Designing a nanobody against an archaeal CheY protein

The target is the putative chemotaxis protein CheY from Candidatus Nitrosarchaeum limnium. The site spans helices and neighbouring loops, where acidic side chains border a hydrophobic patch.

Target sequence: MGITAIIIEDDYELCEVEKELLELNEIVVLAIGNNGQEAVELYQKFKPDIVLMDVRMPNYDGIYGIENIRKFDPKSKIIMITAESNDDTIQKINELKASALILKPFDAAKLFKTIDGLFSKTEI

Starting nanobody: DVQLQESGGGLVQAGGSLRLSCAASGSILSFLAVGWWRQAPGKEREFVARIISTGKIRLADSVKGRFTISIDSAENTLALQMNRLKPEDTAVYYCFAVGRRSYWGQGTQVTVSS

Here is the predicted structure of the unmutated complex.
């Protein structure tokens, strides 16, 4: 009965922790992918409510992922997650209108507030 | 760069106990998760235990009731208390932490003799 998500991250342990955090808040993780090309494929297949996507991944990165998802679904809700971004990367993510950007390391409260903000209006 | 150092491994008789520790170069409470994996010779590595930043603990079914995972914030260490050890618990035990990515220690050998 909850929000559906896919996780796109190449670090296995981080994927497992992200999945556990989402599931603790009744978010259903439909699939896990390891690069930006899988992000596009899994998005088309599962049509999740949100995508959690790491920026830096080998081969097809998160920038590739958001660019290509947005070409056919401009309303996609994509949370970009990055360990560190230079100004050029942050500017690119902003130009692609990522739904949110989270810096690693992050805590569970930050993740949940970010998700809540995408699906509900914050009062006061 | 995060550095993790395990200690406390060794040889123990079946039924005995060991306490593993993992020291981190940064604050252990700053990680999204910390935990333990193990790998026996010739086998795939196996999840043992994890604490996530919410405080929730997960233990593998094979160790529930026997192992306890905890954080000592004053000493900045992660611990694994292993009780009622069995020969099947023989493995190299690895500390891990999840932050910007996953980080792993070099491992400590635990050997349980019958």
């Amino acid at each position: 009965m909850g929000i559906t998500a896919i996780i796109i991250e190449d670090d296995y342990e981080l994927c497992e922790v992200e999945k556990e955090l989402l599931e603790l808040n009744e978010i259903v993780v439909l699939a896990i992918g390891n690069n930006g090309q899988e992000a596009v494929e899994l998005y088309q297949k599962f049509k999740p409510d949100i995508v959690l996507m790491d920026v830096r991944m080998p081969n097809y990165d998160g920038i590739y992922g958001i660019e290509n998802i947005r070409k056919f679904d401009p309303k996609s809700k994509i949370i970009m997650i990055t360990a560190e971004s230079n100004d050029d990367t942050i500017q690119k993510i902003n130009e692609l209108k990522a739904s949110a950007l989270i810096l690693k390391p992050f805590d569970a409260a930050k993740l949940f507030k970010t998700i809540d903000g995408l699906f509900s209006k914050t009062e006061i | 760069d995060v550095q993790l150092q395990e200690s406390g491994g060794g040889l123990v008789q079946a039924g005995g106990s060991l306490r593993l520790s993992c020291a981190a170069s940064g604050s252990i409470l700053s990680f999204l998760a910390v935990g333990w994996w193990r790998q026996a010779p010739g086998k795939e590595r196996e999840f043992v235990a994890r604490i996530i930043s919410t405080g929730k603990i997960r233990l593998a079914d094979s160790v529930k009731g026997r192992f306890t995972i905890s954080i000592d914030s004053a000493e900045n260490t992660l611990a694994l208390q292993m009780n009622r050890l069995k020969p099947e618990d023989t493995a190299v035990y690895y500390c891990f932490a999840v932050g910007r990515r996953s980080y792993w220690g070099q491992g400590t050998q635990v050997t349980v003799s019958s």

All structures and binding outcomes here are computed, not measured. Each step edits the template, meaning the best design so far, and only improvements carry forward. Edits always refer to the binder, and numbering runs sequentially along each chain.

1. S53R+R101A changes a CDR2 serine grazing target Ala108 and a CDR3 arginine grazing target Asp11. Predicted binding is much weaker. No reliable pose emerges, and such faint original contacts do not explain the loss.

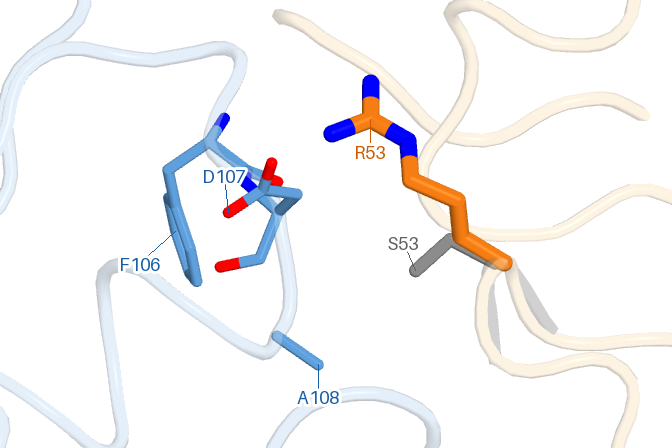
S53R, with the old side chain gray, the new one orange, and target Phe106, Asp107 and Ala108 blue. These views use one predicted model apiece and draw its polar contacts as dashes; a bond that most other predictions lack is treated as absent in the text.

2. A33V+I52V alters a CDR1 alanine resting on target Val17 and a CDR2 isoleucine against target Glu20. The predicted effect is strongly negative, leaving the binder's placement uncertain. Valine may crowd position 33 or underfill position 52.

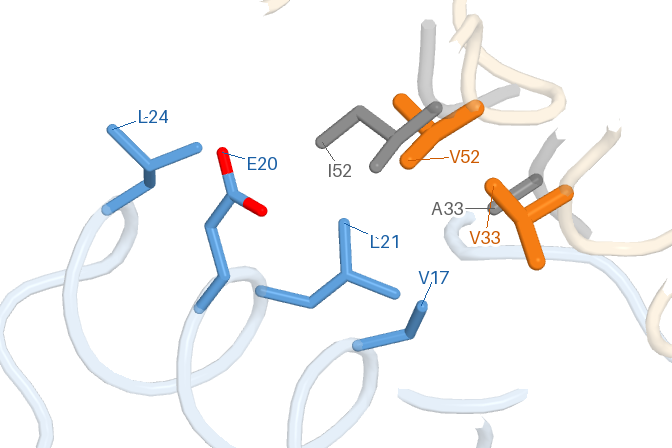
A33V+I52V beside target Val17, Glu20, Leu21 and Leu24.

3. R50Y+V98T replaces a CDR2 arginine salt-bridged to target Glu20 and a CDR3 valine against target Glu13 and Leu14. The pair is predicted to be very harmful. Without a dependable pose, lost charge pairing and a more polar packing surface are only plausible causes.

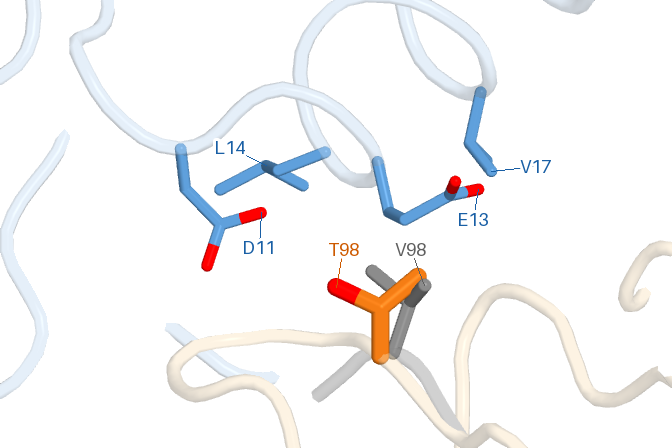
V98T laid onto the template's pose, with target Glu13, Leu14 and Val17.

4. In T54L+S102L, the CDR2 threonine skims target Leu21, Leu24 and Ala108, while the CDR3 serine hydrogen-bonds to target Asp11 and lies against Glu13. Predicted binding is far weaker, with no settled complex. Leucine has no hydroxyl to offer the aspartate, which may contribute.

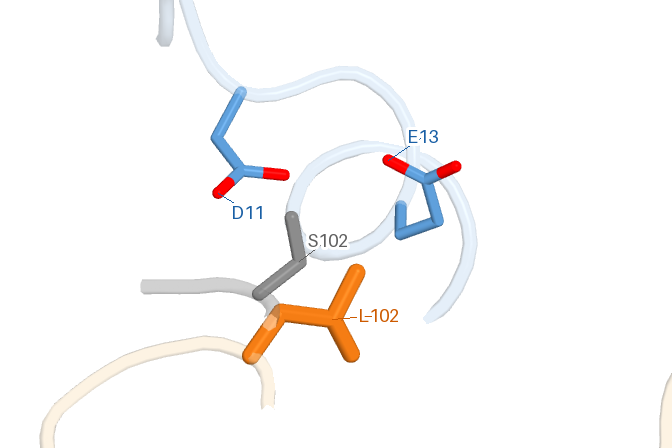
S102L near target Asp11 and Glu13.

5. S30G+L32F edits CDR1, where the serine brushes target Pro105 and the leucine nestles among target Val17, Leu21, Phe106 and Asp107. This is predicted to weaken binding greatly. The new contacts are uncertain, but a rigid ring may fit poorly, or glycine may loosen the loop.

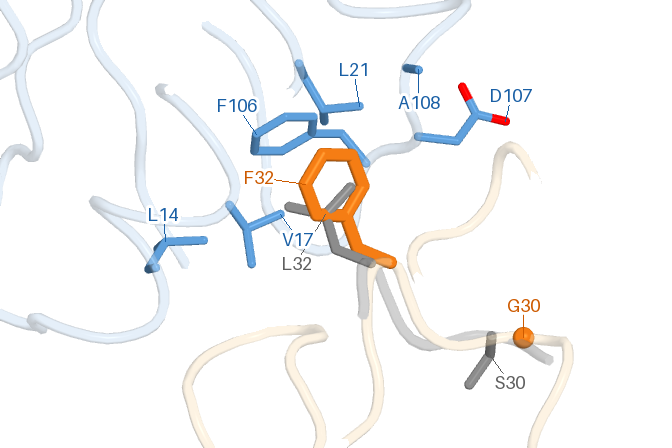
S30G+L32F with target Val17, Leu21, Phe106 and Asp107.

6. L32R+A33P changes that same leucine and the adjacent alanine, both touching target Val17. The predicted effect is sharply negative, and no clear pose results. Arginine would bring charge into a hydrophobic patch, while proline could distort the backbone.

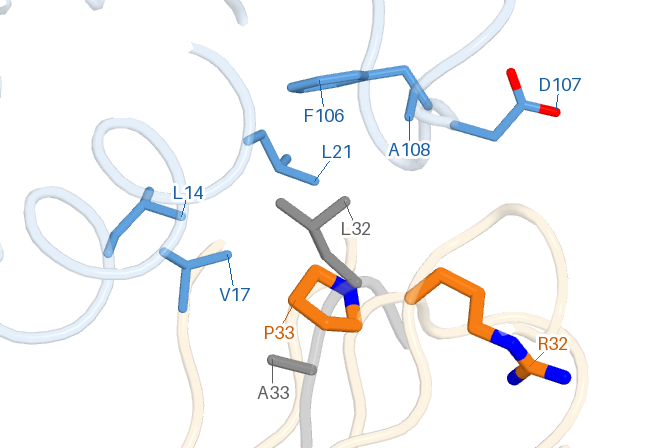
L32R+A33P near target Val17, Leu21 and Phe106.

7. L32D+I52G replaces the leucine on the target's hydrophobic patch and the isoleucine beside target Glu20. Predicted binding is much weaker, with the interface unresolved. Burying a carboxylate is costly and glycine offers no side chain to pack, so either could be responsible.

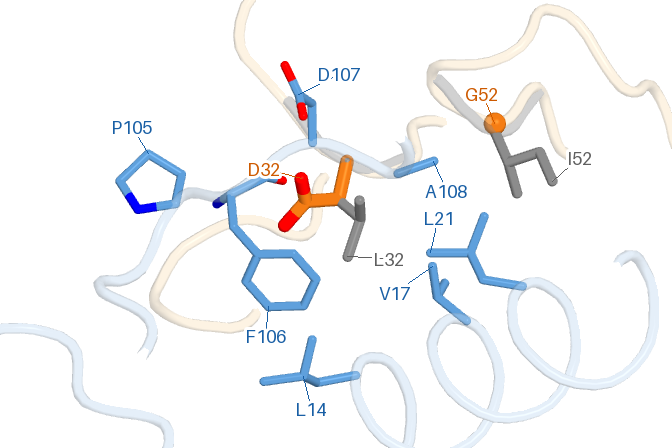
L32D+I52G laid onto the template's pose, with target Val17, Leu21, Phe106 and Asp107.

8. G99A+R101I edits CDR3, where the glycine lightly touches target Lys104 and Pro105, and the arginine grazes target Asp11. The pair is predicted to weaken binding. Alanine only brushes target Leu14 and Pro105, and isoleucine still grazes Asp11, so the contacts leave the decline unexplained.

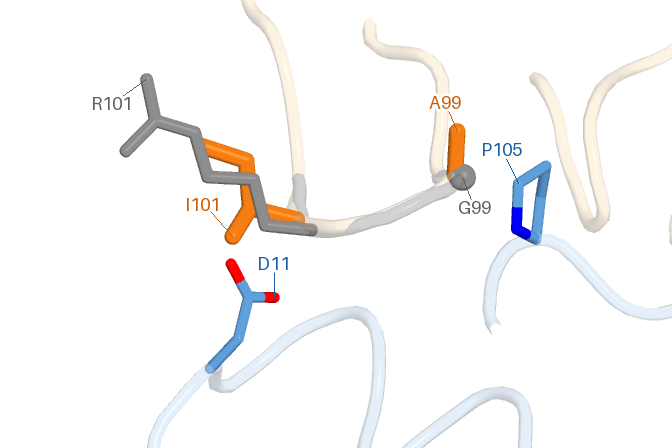
G99A+R101I beside target Asp11 and Pro105.

9. L32Y+I52S puts hydroxyl-bearing residues where leucine meets the target's hydrophobic patch and isoleucine meets target Glu20. The edits are predicted to be very harmful, and give no trustworthy pose. Tyrosine may be too bulky, or serine too small and polar.

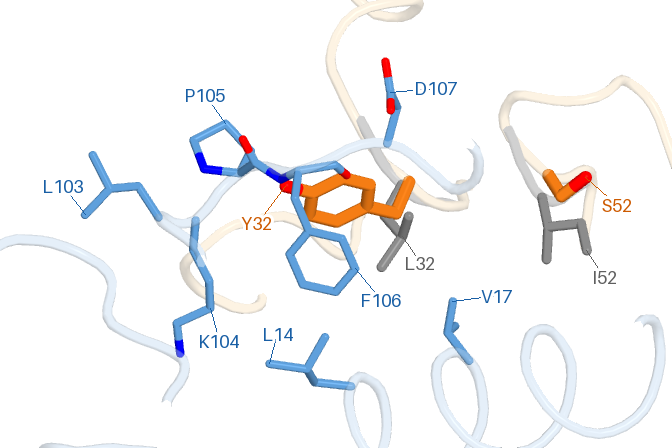
L32Y+I52S laid onto the template's pose, with target Leu14, Val17, Pro105 and Phe106.

10. L32I+T54S changes the leucine on the same patch and the threonine skimming target Leu21, Leu24 and Ala108. Predicted binding is weaker, and the placement is uncertain. Isoleucine keeps leucine's size and hydrophobicity, so branching may matter, though losing threonine's methyl group could also contribute.

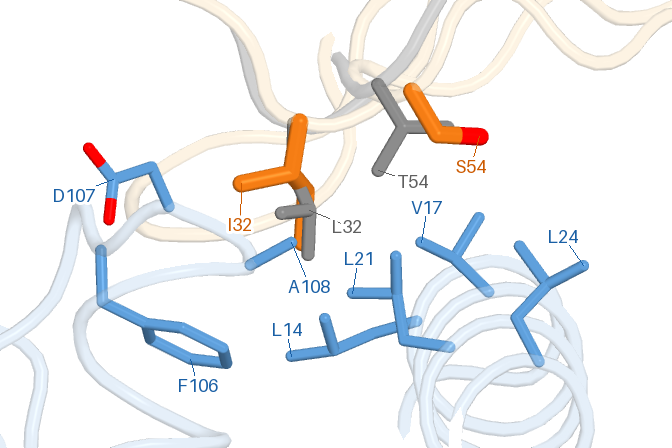
L32I+T54S with target Val17, Leu21, Leu24 and Ala108.

11. A33W+V98F substitutes aromatics for the alanine on target Val17 and the valine on target Glu13 and Leu14. The predicted effect is strongly negative. No convincing complex forms, perhaps because large rings hold the binder away from the helix.

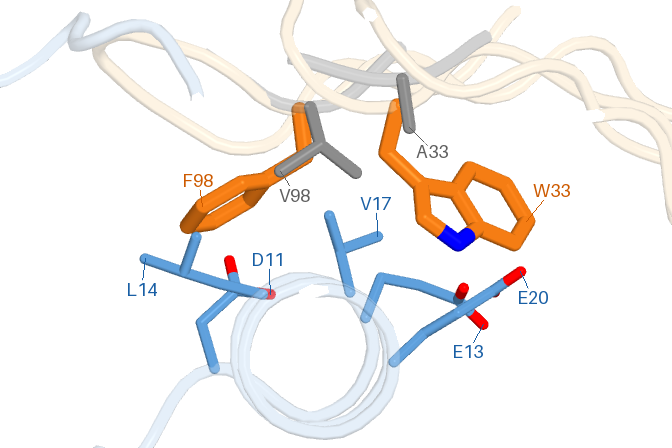
A33W+V98F laid onto the template's pose, with target Glu13, Leu14 and Val17.

12. In R100I+S102T, the CDR3 arginine lies against target Ala83 and Lys104, with a backbone hydrogen bond to the latter, while the serine bonds to target Asp11 and touches Glu13. Predicted binding is stronger, and this becomes the template. Those contacts all persist, and binder Ile52 gains packing against target Val17. Threonine keeps the hydroxyl, and either beta-branched newcomer might steady the loop.

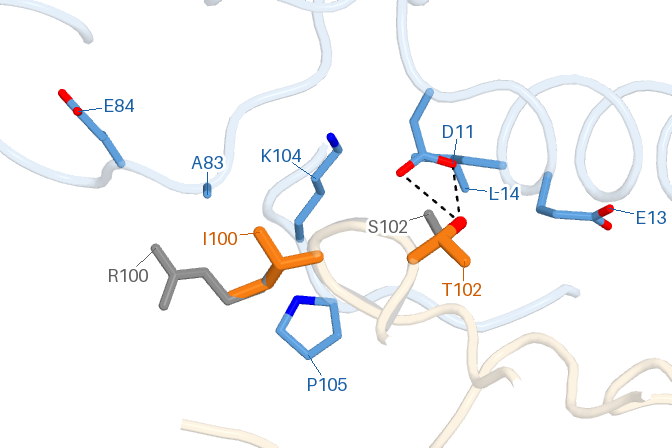
R100I+S102T with target Asp11, Glu13, Ala83 and Lys104.

13. V98R+T102K introduces positive charges where valine meets target Glu13 and Leu14 and threonine bonds to target Asp11. The pair is predicted to weaken binding severely, leaving no reliable pose. Despite the acidic surroundings, these long side chains may not fit.

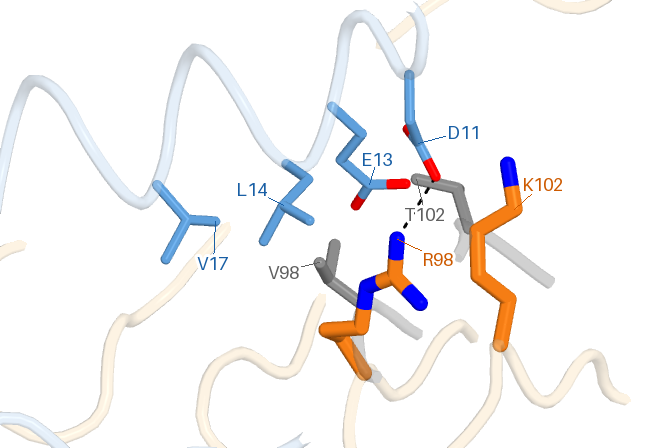
V98R+T102K near target Asp11, Glu13 and Leu14.

14. L32F+T102N changes the leucine on the target's hydrophobic patch and the threonine bonded to target Asp11. Predicted binding is far weaker, with contacts undetermined. Phenylalanine is again suspect, but asparagine may also miss the hydroxyl's bonding geometry.

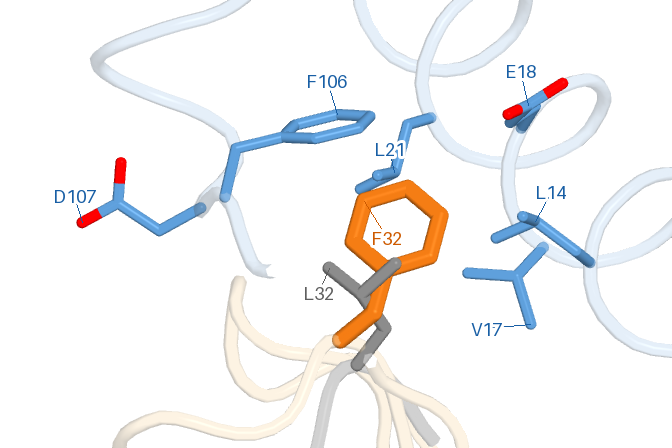
L32F beside target Val17, Leu21, Phe106 and Asp107.

15. R50Y+R58V replaces CDR2 arginines, the first now salt-bridged to target Glu13 and Glu20, the second just reaching Glu20. The predicted effect is heavily negative. The binder finds no definite position, plausibly because it loses positive charge facing an acidic helix.

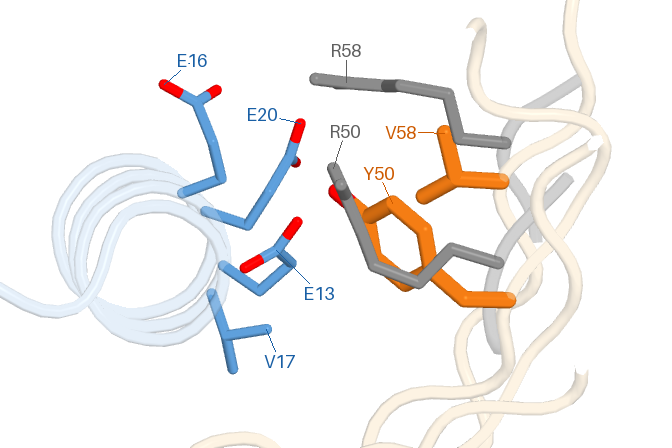
R50Y+R58V with target Glu13, Glu16 and Glu20.

16. A33G+G99W trims the alanine on target Val17 and enlarges a glycine with no lasting target contact. The pair is predicted to be helpful and joins the template. Tryptophan rests on target Pro105, while the new glycine only grazes Val17. Binder Thr54 and Val98 gain packing against target Leu24 and Val17 respectively, and binder Ile100 loses its packing against target Ala83. Aromatic rings suit proline's flat face, though extra room at position 33 could also help.

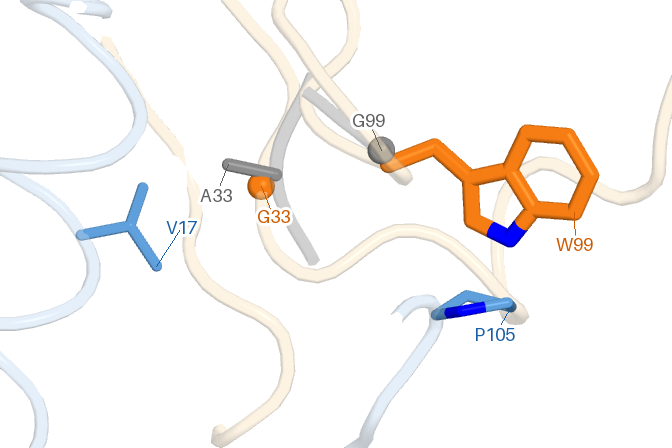
A33G+G99W beside target Val17 and Pro105.

17. G33F+R50N alters the glycine near target Val17 and the arginine bridging target Glu13 and Glu20. Predicted binding is much weaker, without a credible pose. Crowding at position 33 and lost charge at position 50 would both agree with earlier steps.

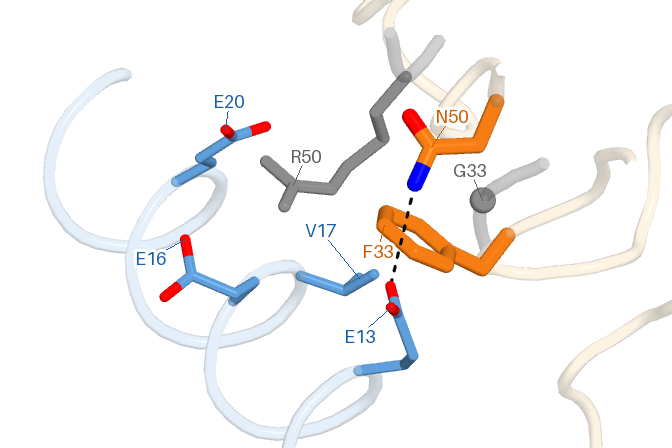
G33F+R50N with target Glu13, Val17 and Glu20.

18. S53Q+T54V changes the serine brushing target Leu21 and Ala108 and the threonine against target Leu24. This is predicted to strengthen binding and becomes the template. Glutamine lies against target Asp107 and hydrogen-bonds to the backbone of Ala108, while valine meets target Leu21. Longer polar reach, a better hydrophobic match, or both may explain the gain.

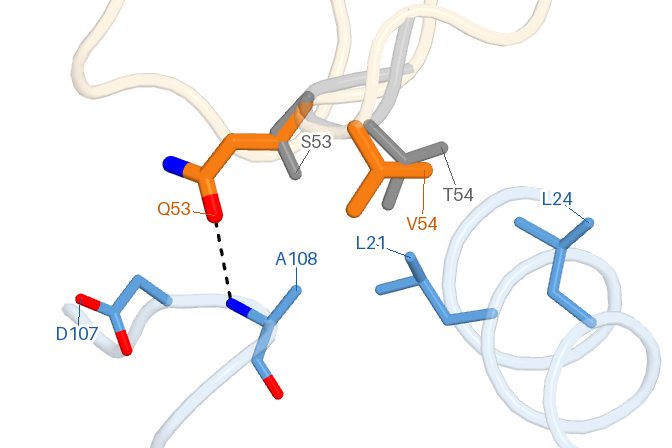
S53Q+T54V with target Leu21, Leu24, Asp107 and Ala108.

19. V54L+V98F enlarges the valine on target Leu21 and the valine on target Glu13 and Leu14. The edits are predicted to be very harmful. Leucine shifts to target Ala108, and phenylalanine adds contact with target Val17. Target Glu13 gains a salt bridge to binder Arg45 but loses its hydrogen bond to binder Trp37 and its salt bridge to binder Arg50. The added bulk probably disturbs this polar network.

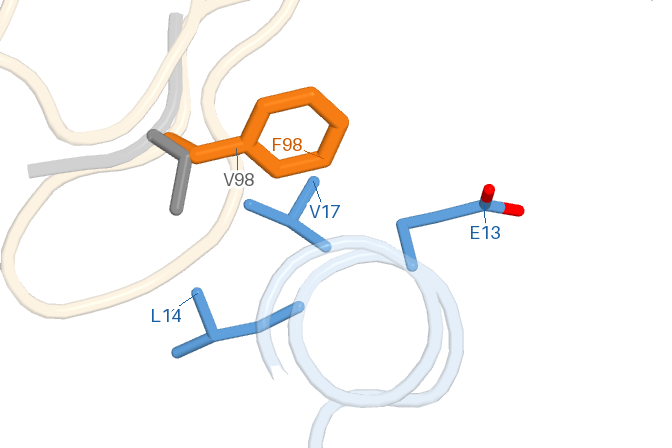
V98F near target Glu13, Leu14 and Val17.

The best design comes from step 18 and carries A33G+S53Q+T54V+G99W+R100I+S102T. Its predicted binding is much stronger than the starting nanobody's, and its interface is modelled with confidence.

Final sequence: DVQLQESGGGLVQAGGSLRLSCAASGSILSFLGVGWWRQAPGKEREFVARIIQVGKIRLADSVKGRFTISIDSAENTLALQMNRLKPEDTAVYYCFAVWIRTYWGQGTQVTVSS

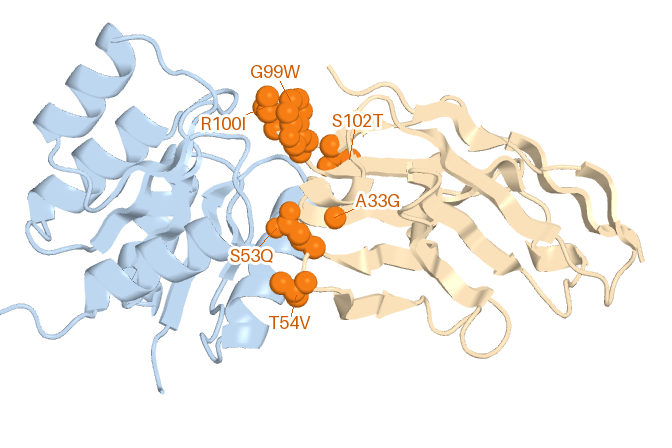
The final complex, with the target pale blue, the binder pale orange, and side chains that differ from the start as orange spheres.

Against the target's acidic residues, the predictions favor charge pairing and hydrogen bonds. Binder Arg50 bridges target Glu13 and Glu20, binder Arg58 pairs with Glu20, and framework Trp37 bonds to Glu13. A small hydroxyl-bearing residue at binder position 102 suits target Asp11.

For packing, they favor aliphatic side chains, namely binder Leu32, Ile52, Val54, Val98 and Ile100, with very little bulk at position 33. Binder Trp99 covers target Pro105, and binder Gln53 reaches the backbone of target Ala108. Because every edit comes paired, these individual preferences remain inferences. The predictions argue against replacing binder Leu32, shrinking Ile52, neutralizing Arg50, enlarging positions 33 or 98, and giving up the hydroxyl at position 102.